# Mutations at the interface of a minibinder and a Chloroflexota cupin

The target is a cupin from Chloroflexota, possibly a single domain of the protein.

Target sequence: MAERIYDKYFLHDDRSEPKANDYTSLNSLPPFPEIASPQTYFRGAPALPGASANIGWQVFTDPVCWETIPHVHKYDEFLIFLGGELPDLCGSFDAEVDLWMGKELEKHTIDSTTVVYIPKGVWHCPLNFRVINKPVLFHALYLGPTLDAVRMEDFDEAGFDFEGPVNLRTFNIPKK

Starting binder sequence: MTPEERYFVLILEIFAENGRGNPKSPYFKKALRIARYVIENGSPEDREEARKILEELEEKLAA

Predicted starting complex, target first:
């Protein structure tokens, strides 16, 4: 038995140096200055052929405006905000996170363990981790084979580049 | 106010808050740039908001 039938469904951390733009592996990117922990990404079909999901894992320990520019996707997305203190991850949430939804900029404050459903076609962000008293375990689940986004056009025309901690903006994003 | 103008004021408010008290913060520096942009290009209401924020940021810079 030289070959195992189901090995092709397991994407293991290969313990190599993290590589930007390597969509075929399970990446742990180094922390940005605004984020205290590494970021881990599963990039979908490039990493596991046939998969229709992208998943991000981040731990936020310090306030940061994450995903600054409003944008929209062609597949459904879920954002998961979980407390970061054992043994009660759900009940230990102690932060204030603001998420703006729609082009209407409807502000929603998250101050407990929360799941947000963002249907395809719904504009969202900024996402601002405004107050963090205990770590927030943040996950993004995007139900598509590859990650795409369309940014708000007027933001690009103004010449501001807020792509700092945004790690996924440049691949598969249409340019106008 | 257009939705796009509201986004710039919103980002300004967020960055000014995140950078408050630290002129070396990237948020502080970006807030200064956004405030000046809104003052030059925004509606009268947005310009007034941006001027107040810019004034606060410039006080911290001078200290």
């Amino acid at each position: 038995m030289a070959e195992r039938i189901y090995d092709k469904y397991f994407l293991h951390d290969d313990r190599s140096e993290p590589k930007a733009n390597d969509y075929t592996s399970l990446n742990s990117l180094p922390p940005f200055p605004e984020i205290a922990s590494p970021q881990t990404y599963f990039r979908g079909a490039p990493a596991l052929p046939g998969a229709s999901a992208n998943i991000g894992w981040q731990v936020f320990t310090d306030p940061v405006c994450w995903e600054t520019i409003p944008h929209v996707h062609k597949y459904d997305e879920f954002l998961i905000f979980l407390g970061g203190e054992l043994p009660d991850l759900c009940g230990s949430f102690d932060a204030e996170v603001d998420l703006w939804m729609g082009k209407e900029l409807e502000k929603h404050t998250i101050d407990s363990t929360t799941v947000v459903y963002i249907p395809k076609g719904v504009w969202h962000c900024p996402l601002n981790f405004r107050v963090i008293n205990k770590p927030v375990l943040f996950h993004a689940l995007y139900l598509g084979p590859t990650l795409d986004a369309v940014r708000m056009e007027d933001f690009d025309e103004a010449g501001f580049d807020f792509e700092g901690p945004v790690n996924l903006r440049t691949f598969n994003i249409p340019k106008k | 106010m257009t939705p796009e103008e509201r986004y710039f004021v919103l980002i300004l408010e967020i960055f000014a808050e995140n950078g408050r008290g630290n002129p070396k913060s990237p948020y502080f520096k970006k807030a200064l740039r956004i405030a000046r942009y809104v003052i030059e290009n925004g509606s009268p209401e947005d310009r007034e908001e941006a001027r107040k924020i810019l004034e606060e940021l410039e006080e911290k810079l001078a200290a």

The structures and binding effects described here, however plausible, are computed and have not been measured.

## Y7W and N18H

The first variant carries Y7W and N18H, both in the binder's first helix. Y7 rests against target P70, M152 and F155, while N18 hydrogen-bonds to target N128.

The predicted gain is large, and this variant becomes the baseline. W7 hydrogen-bonds to the backbone of target T68 and contacts T68, I69, P70, P126 and F155. H18 keeps the N128 bond and adds packing against target P63 and V64. Both rings offer more surface along with a hydrogen-bonding group, so either or both may be responsible.

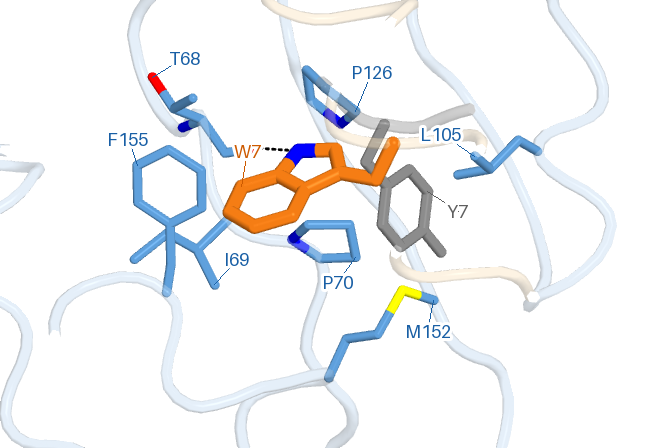
Y7W near target T68, I69, P70 and P126, with the old side chain gray, the new one orange and target residues blue. The close-ups each come from a single predicted structure, whose polar contacts are dashed; the text follows the consensus of the predictions, so the two can differ.

## H18N and I34E

H18N restores asparagine beside target P63, V64 and N128. I34E, in the second helix, replaces an isoleucine lying against target F160.

Predicted affinity is far lower, and no reliable binding arrangement emerges. Asparagine was workable in the starting design, which casts suspicion on placing a charge against F160, although losing the histidine ring may also matter.

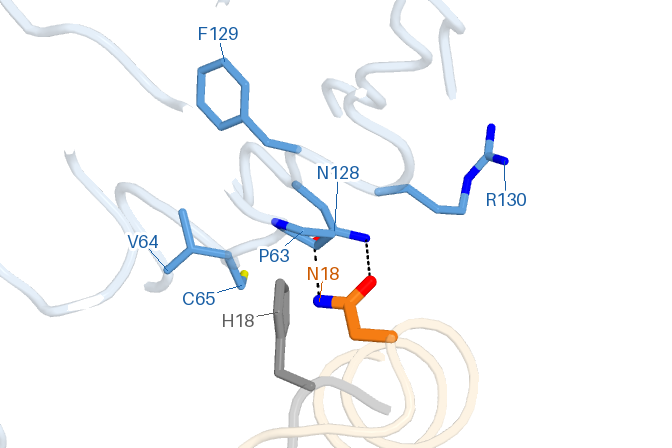
H18N beside target P63, V64 and N128.

## R6Y and I14H

R6Y alters a residue that only grazes target E104 and L105. I14H replaces one nestled among target C65, W100, P126 and N128.

The modelled interaction gets much weaker, leaving the binder's placement uncertain. A polar ring probably fits poorly in the largely nonpolar hollow around position 14, though the tyrosine's effect cannot be separated.

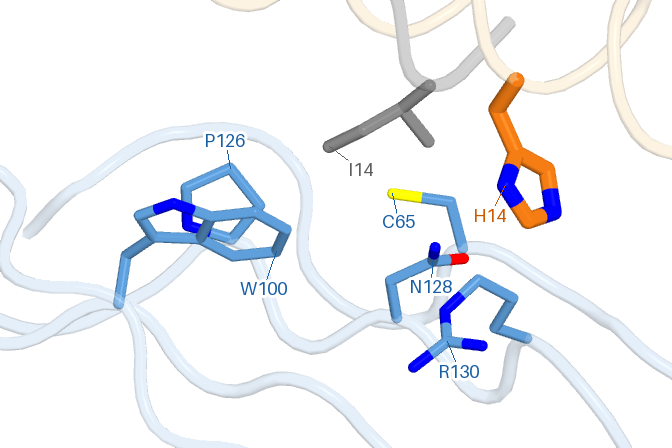
I14H overlaid on the baseline pose, among target C65, W100, P126 and N128.

## L10Q, I14R and Y27F

This variant combines L10Q, I14R and Y27F. L10 touches target W100, L105 and P126, I14 occupies the adjoining hollow, and Y27 in the second helix hydrogen-bonds to the backbone of target C65.

Together they are expected to reduce affinity sharply, and no dependable complex is obtained. Two hydrophobic contacts become polar or charged and the tyrosine hydroxyl disappears, any of which could be costly.

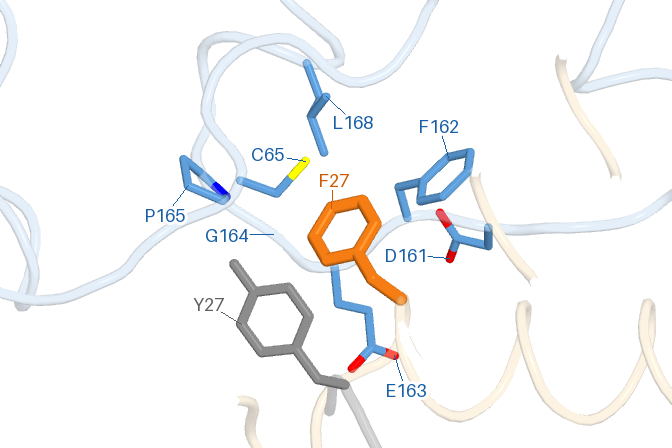
Y27F overlaid on the baseline pose, near target C65 and F162.

## F8Y, I14E and Y37F

F8Y adds a hydroxyl to a ring touching target F155 and F160, and Y37F removes one from a ring touching F160. I14E places an acid in the hollow beside target W100.

The result is a large predicted loss, with no well-defined pose. Burying a carboxylate seems the likeliest cause, since the other mutations preserve their aromatic rings.

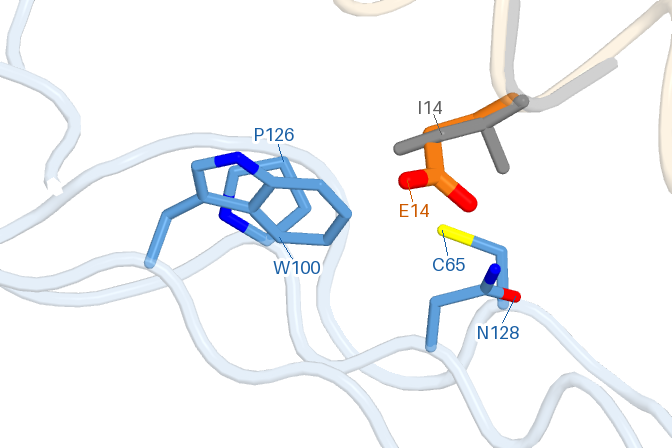
I14E overlaid on the baseline pose, among target C65, W100, P126 and N128.

## L10I and R33E

L10I changes the branching of the side chain against target W100, L105 and P126. R33E reverses the charge of a second-helix residue that contacts target F160 and hydrogen-bonds to the G159 backbone.

This variant is predicted to bind more tightly and becomes the baseline. The binder shifts: I10 retains target W100 and L105, and E33 meets I173. Binder W7 and F15 gain target F171, while binder F8 exchanges F160 for P174. Engaging this loop near the target's C-terminus may explain the gain, but neither mutation can be credited alone.

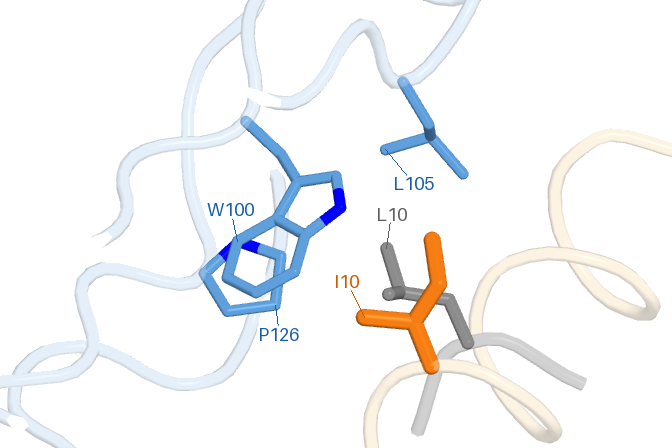
L10I beside target W100, L105 and P126.

## W7R and I10S

W7R replaces the indole that bonds to the target's T68 backbone and touches P70, P126 and F171. I10S shortens the side chain against target W100 and L105.

Predicted affinity falls steeply, and the binder has no trustworthy placement. Arginine and serine probably cannot replace the nonpolar surface lost from these neighbouring helical turns.

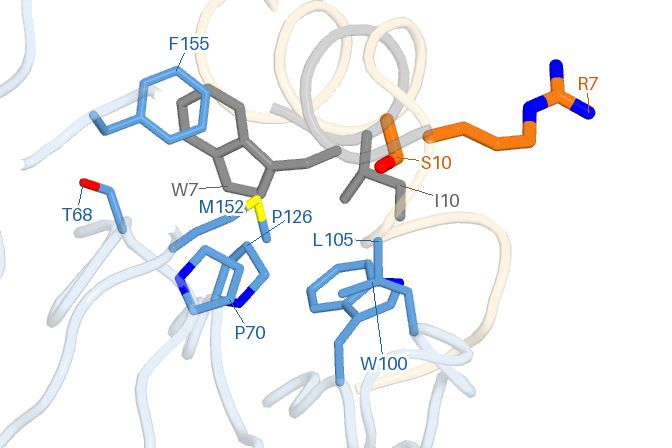
W7R and I10S overlaid on the baseline pose, near target T68, P70, W100 and L105.

## I10V and F15M

I10V trims the residue touching target W100 and L105. F15M replaces the ring lying against target C65, T68 and F171.

The modelled interaction gets weaker. In a shifted pose, V10 touches target W100 and P126, while M15 keeps only C65. Binder W7 loses its T68 hydrogen bond and its F171 contact. Both replacements are hydrophobic, so size and shape appear to matter as well.

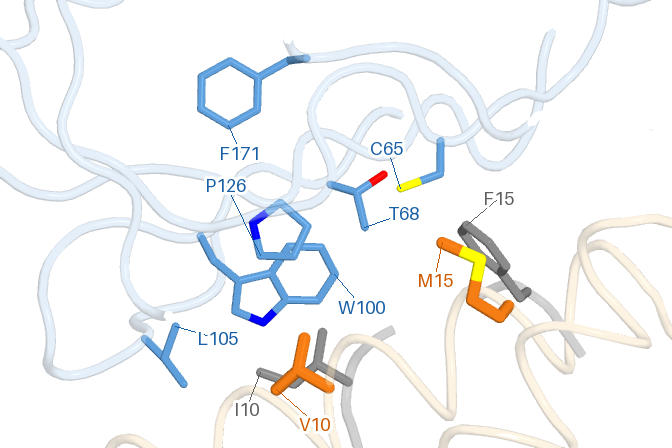
I10V and F15M with target C65, T68, W100, L105 and F171.

## E33D and Y37N

E33D and Y37N shorten two second-helix side chains. Both original residues touch target I173, and Y37 also reaches P174.

Binding is predicted to be far weaker, with the pose unresolved. The short polar replacements may fail to cover these nonpolar loop residues, and both are also less favorable in a helix.

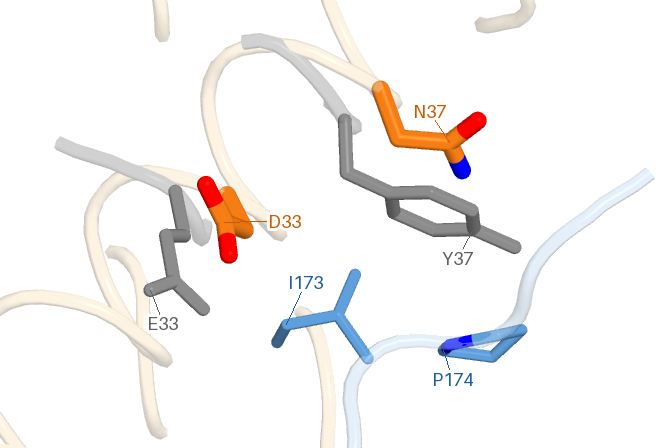
Y37N and E33D overlaid on the baseline pose, beside target I173 and P174.

## E4G and E33M

E4G removes a side chain that touches target M152 and lies near the like-charged D154. E33M replaces the glutamate against target I173.

The pair is expected to reduce affinity. The binder moves, leaving G4 barely in reach of target M152 and D154, and M33 just brushing F160. Binder W7 loses its T68 bond and its F171 contact. Any relief of charge repulsion seems outweighed by lost packing or by glycine's flexibility.

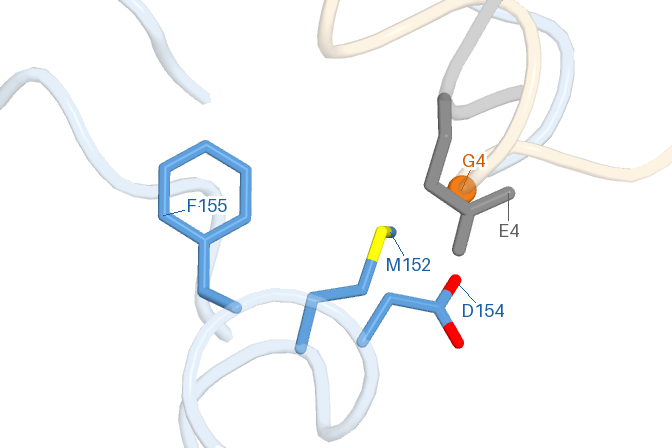
E4G near target M152, D154 and F155.

## F15L, I34E and Y37Q

F15L, I34E and Y37Q all alter residues facing the target's C-terminal loop. F15 touches target C65, T68 and F171, I34 touches F171, and Y37 touches I173 and P174.

A large predicted loss follows. The pose shifts, L15 retains only F171, and neither E34 nor Q37 holds a lasting contact. The binder appears to need hydrophobic bulk along this loop, though the individual contributions are unknown.

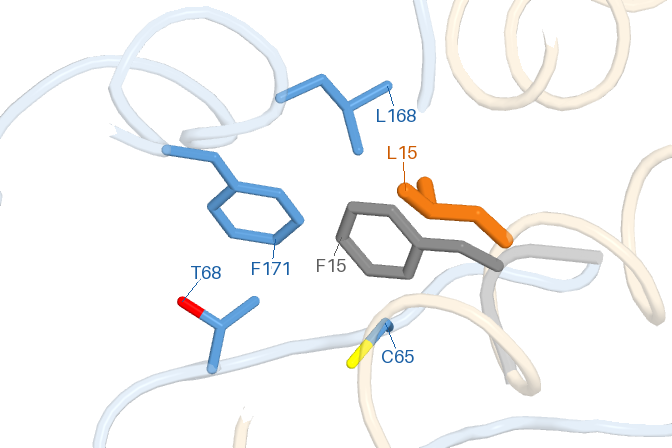
F15L near target C65, T68 and F171.

## E4K, R6K and F8Y

E4K reverses the charge beside target M152 and D154. R6K replaces an arginine that now hydrogen-bonds to the backbone of target E104 and L105, and F8Y modifies the ring touching target F155 and P174.

Predicted affinity is higher, and all three mutations enter the baseline. K4 keeps M152 without the like-charge pairing, K6 preserves the backbone bonds, and Y8 rests on P174. Binder P3 also gains target K103, and binder I34 gains I173. Relief of repulsion from D154 is a plausible explanation, but it is not tested alone.

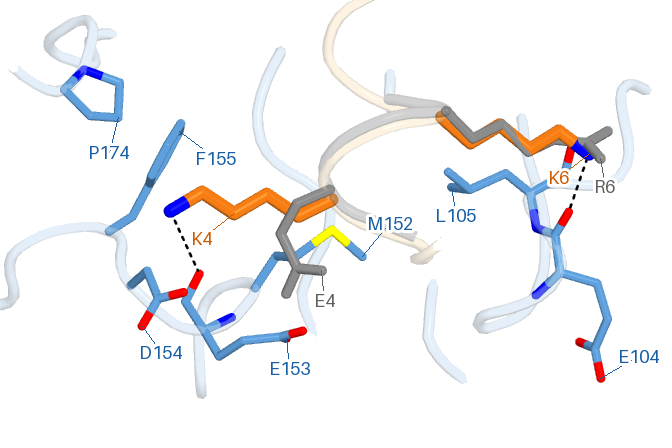
E4K and R6K with target E104, L105, M152 and D154.

## P3S, F15Y and E33A

P3S replaces the proline against target K103, F15Y adds a hydroxyl among target C65, T68 and F171, and E33A truncates the residue touching target I173.

The variant is predicted to bind more weakly. S3 bonds to the K103 backbone and touches target M152, but Y15 keeps only T68 and A33 has no stable partner. Binder W7 and I11 both lose target F171, so the new hydrogen bond apparently fails to offset looser packing.

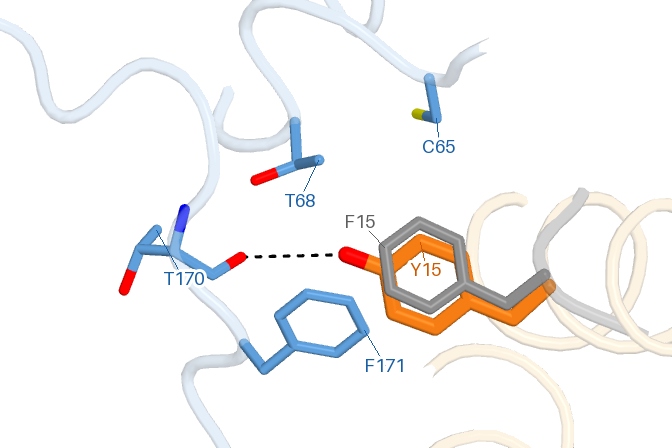
F15Y near target C65, T68 and F171.

## Y8D and I14Q

Y8D exchanges the ring on target P174 for an acid. I14Q puts an amide among target C65, W100, P126 and N128.

The modelled interaction weakens greatly, and no convincing complex forms. As with histidine, arginine and glutamate, a polar residue at position 14 accompanies the loss of a defined pose. This suggests a need for nonpolar packing, although each case includes other mutations.

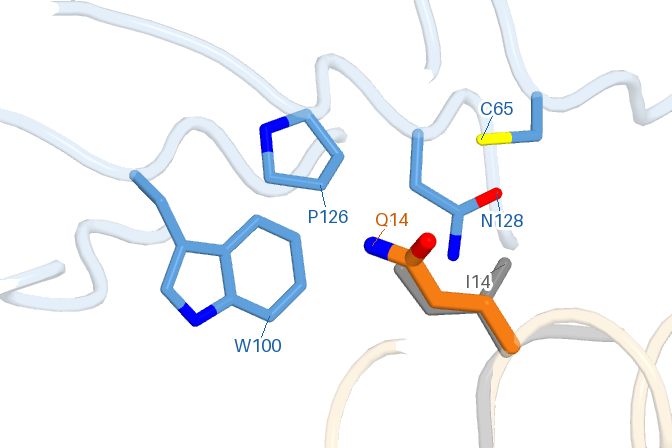
I14Q overlaid on the baseline pose, among target C65, W100, P126 and N128.

## K6A, I11T and F15N

K6A removes the side chain bonding to the backbone of target E104 and L105. I11T and F15N alter residues that both touch target T68 and F171, with F15 also contacting C65.

These mutations are expected to reduce affinity substantially, and the binder's position becomes uncertain. Losing peripheral hydrogen bonds while making the center more polar probably removes too much support.

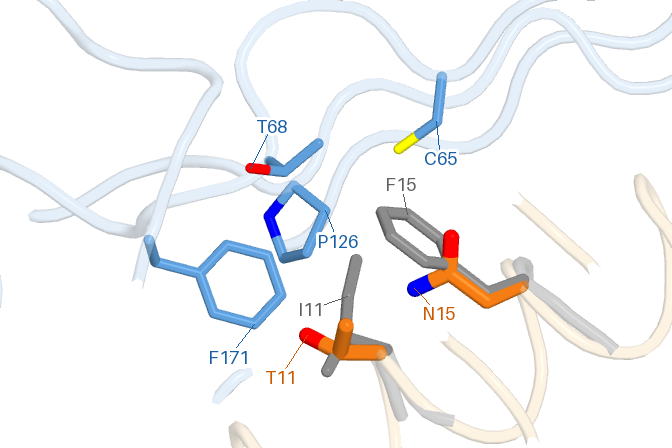
I11T and F15N overlaid on the baseline pose, near target C65, T68 and F171.

## W7Y and Y8V

W7Y returns tyrosine to the site bonding to the target's T68 backbone and touching I69, P70, P126, M152 and F171. Y8V replaces the ring on target P174.

Predicted affinity is lower. Y7 keeps the hydrogen bond and most of the packing, whereas V8 makes no persistent contact, and binder F15 and K30 lose interactions with target F171. The loss may therefore owe as much to position 8 as to the smaller ring at 7.

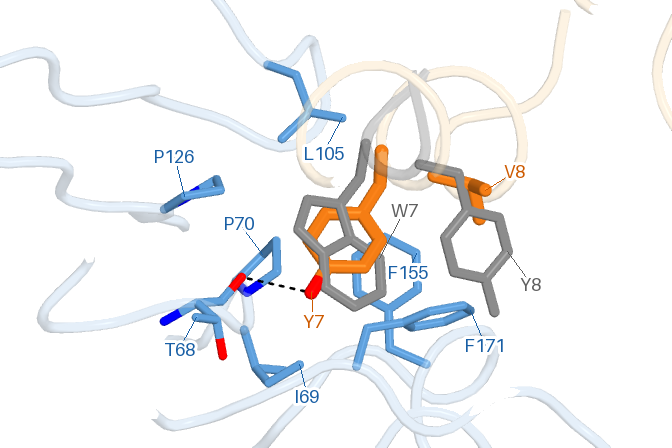
W7Y and Y8V with target T68, P70, P126 and F171.

## P3Q and H18L

P3Q changes the residue against target K103. H18L replaces the histidine that touches target P63 and V64 and hydrogen-bonds to N128.

The predicted loss is large. Q3 adds a bond to the K103 backbone, and L18 contacts target P63, V64 and C65 but cannot bond to N128. The pose shifts, and binder W7, I11 and F15 all lose target F171. The N128 bond may help hold the helix in register, though P3Q could contribute too.

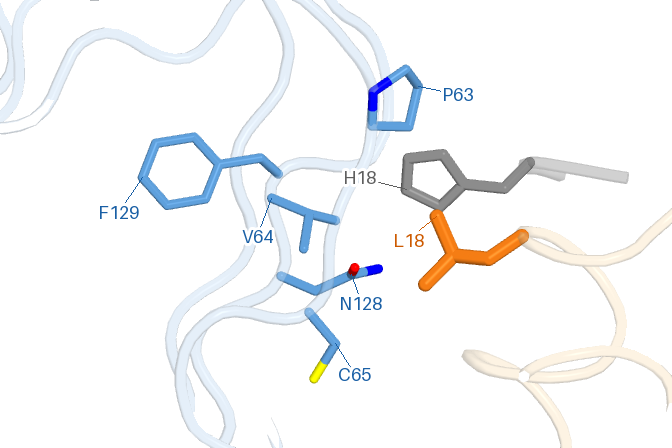
H18L beside target P63, V64, C65 and N128.

## P3G and K6R

P3G removes the proline ring from target K103. K6R restores arginine where lysine bonds to the backbone of target E104 and L105.

The modelled interaction is weaker. R6 reproduces the lysine's contacts, while G3 only skims target L105 and M152. This points tentatively to the proline, which may both pack against the target and steady the start of the helix.

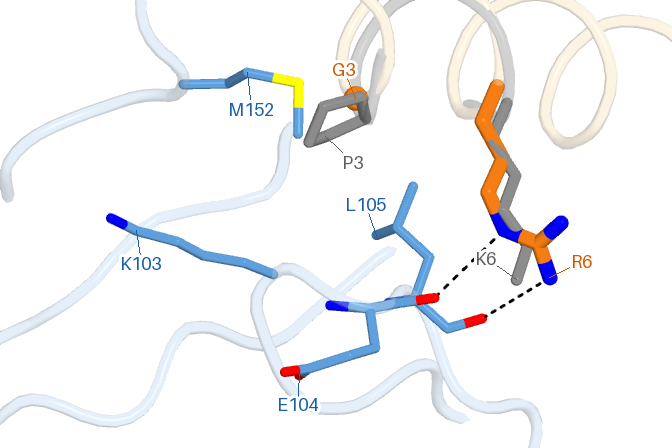
K6R and P3G near target K103, E104, L105 and M152.

## K4E and I10F

K4E restores glutamate at the position touching target M152. I10F places an aromatic ring where isoleucine meets target W100 and L105.

Binding is predicted to be much weaker, without a credible pose. Earlier baselines accommodate E4, so crowding by phenylalanine is the likelier cause, perhaps compounded by renewed repulsion from target D154.

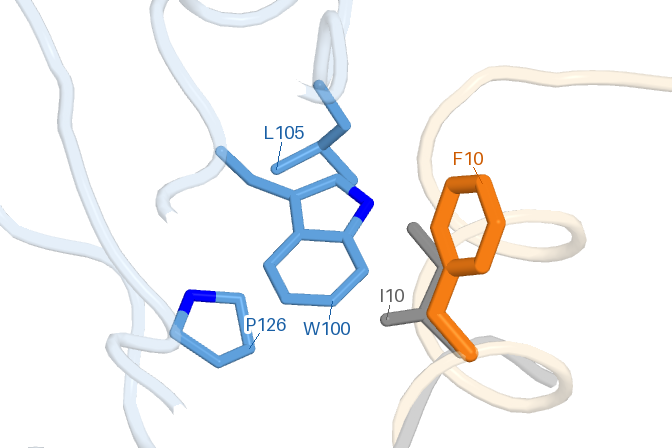
I10F overlaid on the baseline pose, beside target W100, L105 and P126.

## The final design and the target's preferences

The best design carries E4K, R6K, Y7W, F8Y, L10I, N18H and R33E. Its interface is modelled with confidence, and its predicted affinity is far higher than that of the starting binder.

Final binder sequence: MTPKEKWYVIILEIFAEHGRGNPKSPYFKKALEIARYVIENGSPEDREEARKILEELEEKLAA

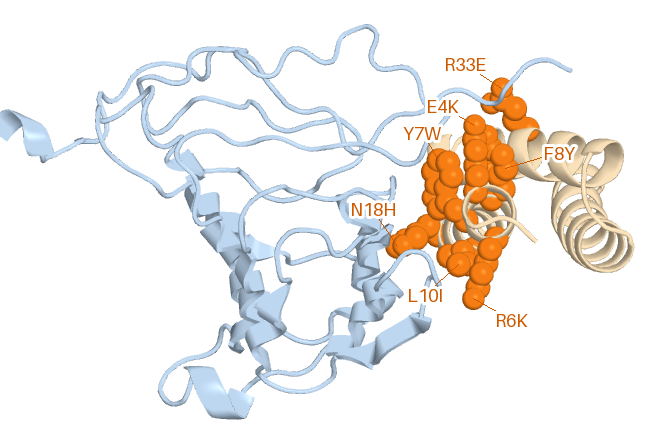
The final complex, with the target pale blue, the binder pale orange and side chains that differ from the start as orange spheres.

Although no mutation is tested alone, the predictions consistently favor a hydrophobic face on the binder's first helix. Position 7 suits a large aromatic that can bond to the target's T68 backbone, preferably tryptophan. Positions 10 and 14 suit medium aliphatic side chains against target W100, with isoleucine at both. Binder I11 and F15 cover target T68 and F171, and every variant replacing F15 has lower predicted affinity. The target's C-terminal loop is further held by an aromatic at binder position 8 and by E33, I34 and Y37 in the second helix.

Around this core, the predictions favor histidine at binder position 18, bonding to target N128, and retain Y27, bonding to the C65 backbone. Near the binder's N-terminus they favor proline at 3, lysine at 4 near target D154, and a long basic side chain at 6 for the E104 and L105 backbone.

They disfavor polar or charged replacements at binder positions 10, 11, 14, 15 and 34, a bulky ring at 10, loss of the rings at 8 and 37, and glycine at 3 or 4. Changes that loosen the contacts with target F171 repeatedly accompany weaker predicted binding, even when a new hydrogen bond forms elsewhere.